The binder covered a largely basic surface of large ribosomal subunit protein eL14, where arginine- and lysine-bearing loops adjoin strands with exposed hydrophobic side chains. It was an antibody Fv, and its heavy and light chain residues are prefixed H: and L:, while target residues carry no prefix. Numbering is sequential along each chain rather than following an antibody scheme. All structures and outcomes reported here were predicted by a model, not measured, and real binding may differ.

Target sequence: MPAIEIGRICVKTRGREAGKKCVIVDIIDSNFVLVTGPKEINGVKRRRVNILHIEPTDKKVEINKGATDQEVKQAIEQSGLTDFIKEAVKPKIPVI

Starting design: VH: EVTLKESGPALVKPTQTLTLTCTFSGFSLKSNSVGVGWIRQPPGKALEWLANIFGDIFDYYNPSLKNRLTISKDTSKNQVVLTMTNMDPVDTATYYCARVPGESFDVWGQGTMVTVSS VL: DIQMTQSPSSLSASVGDRVTITCLASEDLGLDAAWYQQKPGKAPKLLIYANDKLQSGVPSRFSGSGSGTDYTLTISSLQPEDFATYYCQQEDDGAFTFGGGTKVEIK

In the starting model, the heavy chain lay against the target's Ile28, Asp29, Leu34, Arg47 and Arg48. The light chain held the loop from Arg14 to Arg16 and formed salt bridges with Lys45 and Arg47.

The first mutant, L:Gly30Arg, altered a CDR-L1 glycine whose backbone hydrogen-bonded to Arg14. Following this mutation, the complex was predicted to be about equally stable, and the starting design remained the running best. The arginine kept that bond, added hydrogen bonds to the Thr13 and Lys92 backbones, and rested against Arg14, Ile93 and Pro94. Repulsion from Arg14 may have offset these gains.

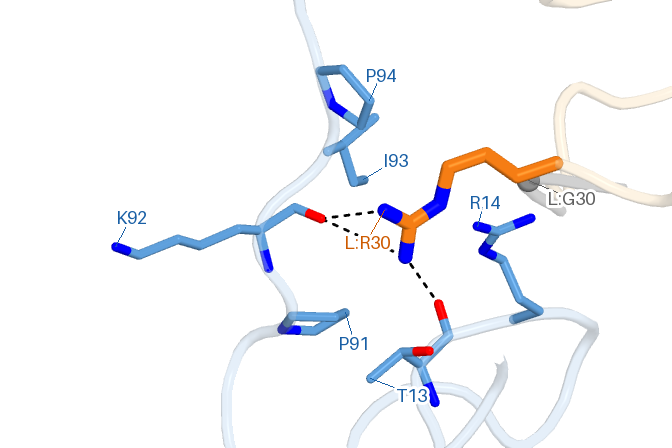
L:Gly30Arg, with the old residue in gray, the new side chain in orange and target residues including Thr13, Arg14, Lys92, Ile93 and Pro94 in blue. Only one of the repeated predictions is pictured each time, with dashes for its possible hydrogen bonds; a bond that most other predictions lack is treated as absent in the text.

H:Glu103Gln removed the charge from a CDR-H3 residue that only grazed Phe32, Asn50 and His53. Predicted binding weakened relative to the running best, and the glutamate was retained. The glutamine settled against Phe32, but the light chain lost some packing with Gly15 and Arg16. A negative charge may suit this basic surface even without a salt bridge.

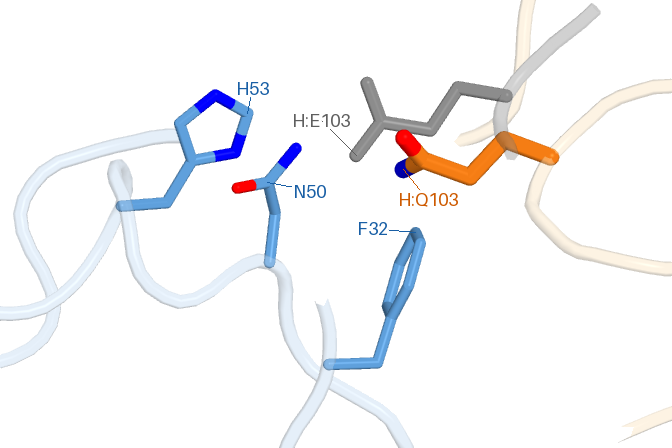
H:Glu103Gln beside target residues Phe32, Asn50 and His53.

L:Leu29Val shortened a CDR-L1 residue that packed against Gly15 and Arg16 and shared a backbone-to-backbone hydrogen bond with Gly15. In this binder, the mutation reduced predicted binding and was discarded. The mutant could not be placed reliably on the target, so its contacts were unknown. A shorter, beta-branched side chain may fit this loop poorly.

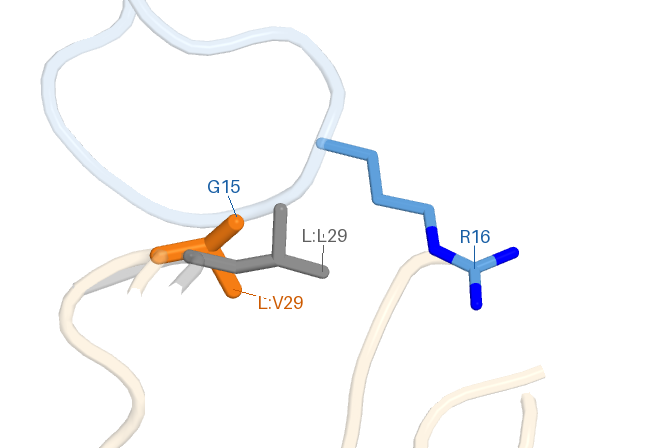
L:Leu29Val with target residues Gly15 and Arg16.

H:Ser33Glu replaced a CDR-H1 serine that lay against Asp29 and hydrogen-bonded through its backbone to Arg48. This mutant was predicted to bind the target worse and was set aside. Its binding geometry was too uncertain to interpret, although a larger, acidic side chain could plausibly crowd and repel Asp29.

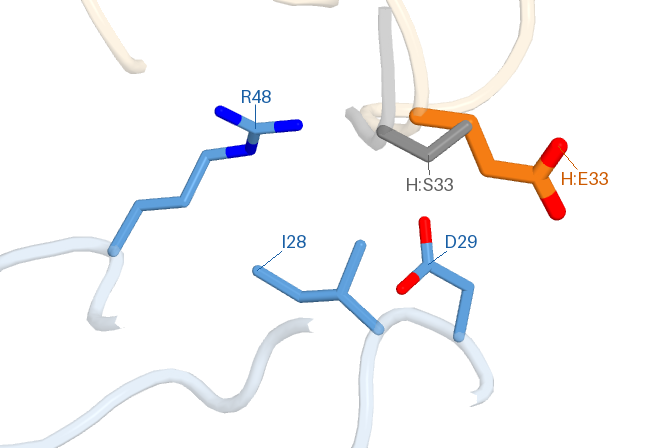
H:Ser33Glu with target residues Ile28, Asp29 and Arg48.

H:Phe58Leu exchanged a CDR-H2 aromatic ring, which contacted Leu34, for a smaller aliphatic group. With this mutation, the complex was expected to form more readily, and the mutant became the running best. The leucine preserved the Leu34 contact and also reached Arg48, suggesting that it fitted between them more easily than the rigid ring.

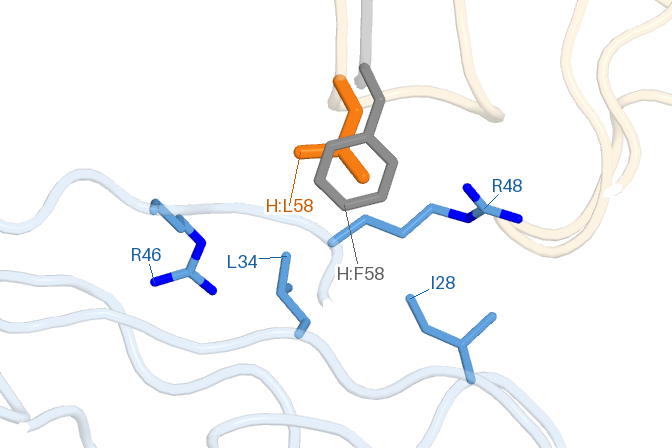
H:Phe58Leu among target residues Ile28, Leu34, Arg46 and Arg48.

L:Leu29Asp put a short acidic side chain in place of the leucine lying along Gly15 and Arg16. The computed result was a regression from the running best, and the leucine stayed. The aspartate kept the backbone bond to Gly15 but packed against neither residue, and the salt bridge to Arg16 passed from L:Glu27 to L:Asp1. Together with the valine result, this suggested that reach and packing mattered more here than a complementary charge.

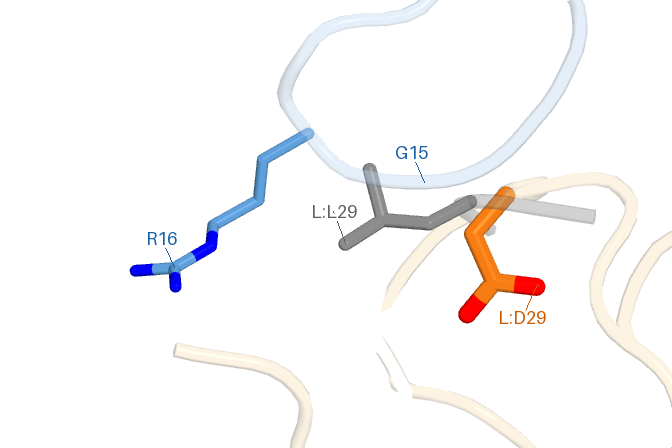
L:Leu29Asp beside target residues Gly15 and Arg16.

H:Tyr60Asp replaced a CDR-H2 tyrosine that leaned on Arg47. The modelled complex was more stable after this mutation, which was carried forward. The aspartate formed a salt bridge with Arg47, while H:Ile57 gained contact with Leu34 and H:Leu58 with Arg47. Charge pairing and this added packing probably outweighed the loss of the backbone bond from H:Ser33 to Arg48.

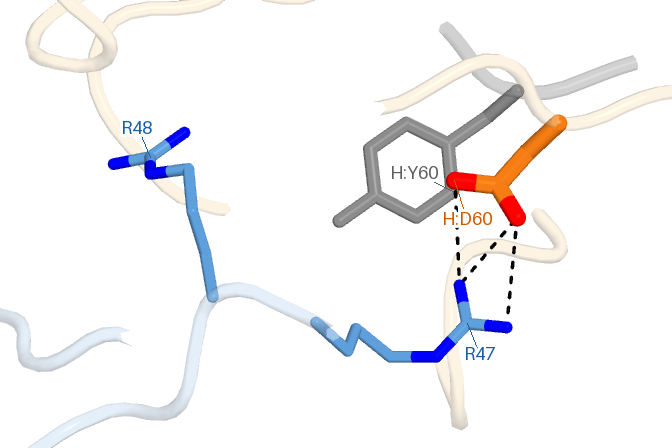
H:Tyr60Asp with target residues Arg47 and Arg48.

H:Pro101Lys changed a CDR-H3 proline whose backbone hydrogen-bonded to Arg48. Predicted binding improved relative to the running best, and the lysine was kept. It made no persistent contact with the target. Instead, H:Gly102 took over the backbone bond and H:Ile57 met Arg48, while H:Leu58 lost its packing. The contacts did not clearly explain the gain, though removing the proline may have let the loop settle differently.

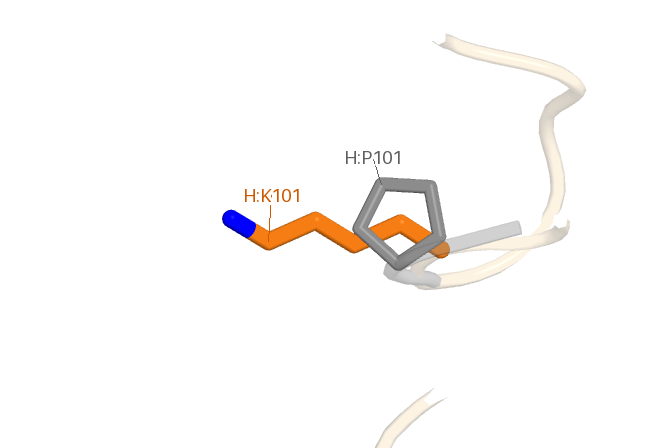
H:Pro101Lys, with no target residue near enough to be shown.

L:Asp32Gln neutralized a CDR-L1 aspartate that had paired with Arg14 in the starting model but only brushed His53 in the running best. The mutation did not appreciably alter predicted binding and was not adopted. The glutamine was just as marginal to His53, suggesting that this position contributed little by then.

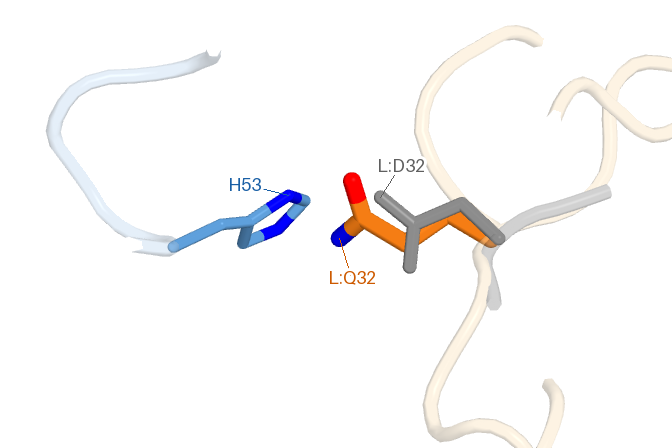
L:Asp32Gln near target residue His53.

L:Leu29Arg introduced a long, basic side chain where the leucine contacted Gly15 and Arg16. This mutant was predicted to bind the target better and became the running best. The arginine preserved both contacts and the backbone bond to Gly15, although L:Glu27 lost its salt bridge to Arg16. In the heavy chain, H:Leu58 packed against Leu34 and Arg46, the H:Asp59 backbone bonded to Lys45, and H:Ile57 lost its packing. The long aliphatic stem probably covered the loop as valine and aspartate could not, while the gain over leucine may have come from the shifts elsewhere.

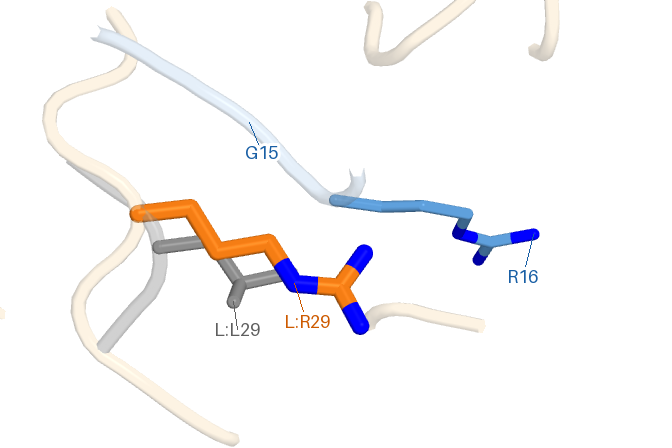
L:Leu29Arg alongside target residues Gly15 and Arg16.

H:Asn32Leu replaced a polar CDR-H1 residue that touched Ile28 and Arg48 and bonded to the latter through its backbone. The complex was expected to form slightly more readily, and the mutation was retained. The leucine kept the backbone bond and lay against Ile28 and Leu34, and H:Ser33 gained a hydrogen bond to Asp29. A nonpolar side chain likely suited this hydrophobic patch, with the loss of the bond from H:Gly102 to Arg48 perhaps limiting the benefit.

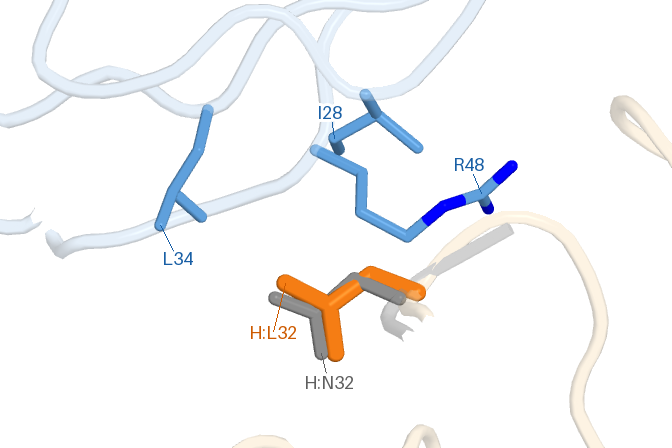
H:Asn32Leu among target residues Ile28, Leu34 and Arg48.

L:Gly94Tyr added an aromatic ring at a CDR-L3 position that scarcely reached Arg47. The prediction was a slight step back from the running best, so the glycine stayed. The tyrosine nevertheless contacted Arg16, Glu17, Lys45 and Arg47 and hydrogen-bonded to Glu17 and the Lys45 backbone, and new salt bridges appeared nearby. These contacts did not account for the outcome. Possible costs were strain in the loop and the loss of packing between L:Asp93 and Arg47.

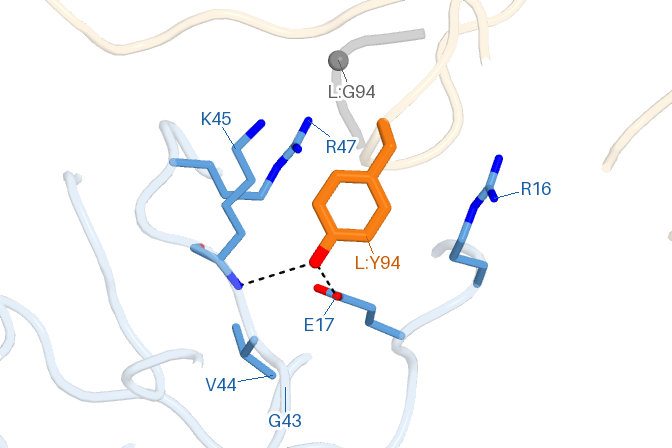
L:Gly94Tyr with target residues including Arg16, Glu17, Lys45 and Arg47.

L:Asp92Gln altered a CDR-L3 aspartate that sat against Gly15 and Arg16 and hydrogen-bonded to the Arg16 backbone. The resulting complex was predicted to be less stable, and the mutation was dropped. The glutamine made the same contacts, but Arg16 lost its salt bridge with L:Asp1 and its packing with L:Asp93, which bonded to its backbone instead. The negative charge may have helped to hold Arg16 in place.

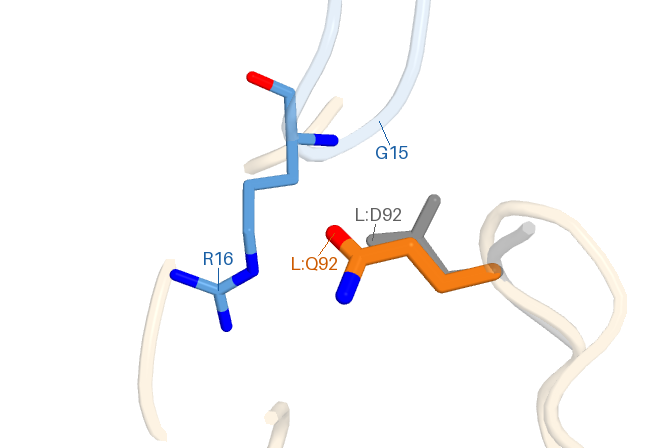
L:Asp92Gln next to target residues Gly15 and Arg16.

L:Gly30Gln placed a neutral, polar side chain at the glycine whose backbone bonded to Arg14. Predicted binding was essentially unchanged relative to the running best, and the glycine was kept. The glutamine maintained the bond and rested on Arg14, while L:Asp93 lost a salt bridge with Lys12 and contact with Glu17. As with arginine, added contact at this position appeared to bring no net benefit.

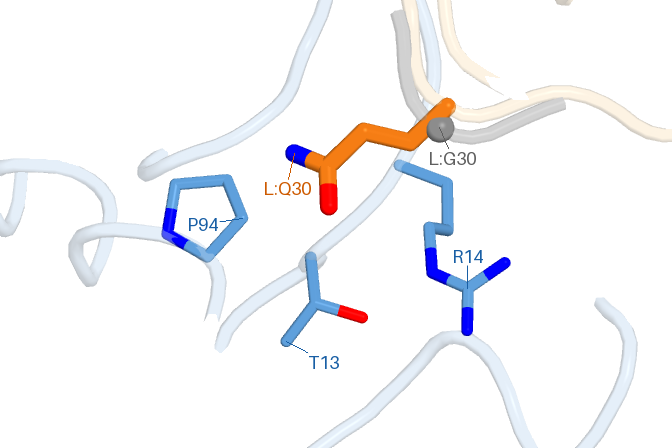
L:Gly30Gln with target residues Thr13, Arg14 and Pro94.

The best design overall carried H:Asn32Leu + H:Phe58Leu + H:Tyr60Asp + H:Pro101Lys + L:Leu29Arg. It was predicted to bind far better than the starting design, and its interface was modelled with confidence.

Final design: VH: EVTLKESGPALVKPTQTLTLTCTFSGFSLKSLSVGVGWIRQPPGKALEWLANIFGDILDDYNPSLKNRLTISKDTSKNQVVLTMTNMDPVDTATYYCARVKGESFDVWGQGTMVTVSS VL: DIQMTQSPSSLSASVGDRVTITCLASEDRGLDAAWYQQKPGKAPKLLIYANDKLQSGVPSRFSGSGSGTDYTLTISSLQPEDFATYYCQQEDDGAFTFGGGTKVEIK

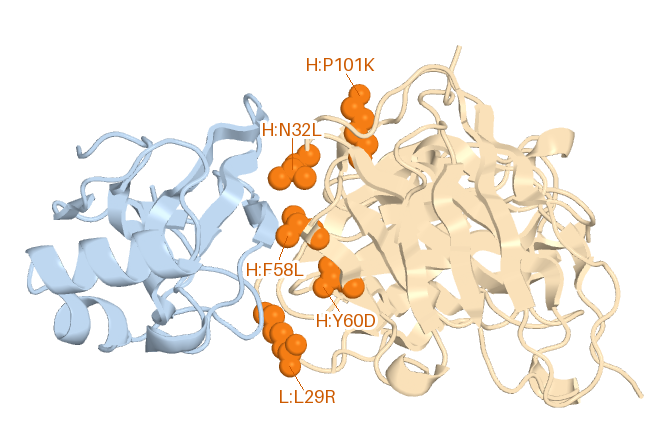
The whole final complex, with the target in pale blue, the binder in pale orange and the side chains that differ from the start as orange spheres.

On the heavy chain, the predictions favored aliphatic side chains at H:32 and H:58 against the Ile28 and Leu34 patch, and an acid at H:60 to pair with Lys45 and Arg47. These were supported by H:Phe54 on Arg48, the small H:Ser33 beside Asp29, and H:Glu103 against Phe32 and Asn50. Lysine was preferred to proline at H:101, apparently indirectly. On the light chain, the predictions favored a side chain at L:29 long enough to lie along Gly15 and Arg16, backbone hydrogen bonds from L:29 and L:30 to that loop, and an acid at L:92, with L:Asp1 and L:Asp93 supplying salt bridges to Arg16. They disfavored short side chains at L:29, glutamate at H:33, amides in place of the acids at H:103 and L:92, and, slightly, tyrosine at L:94.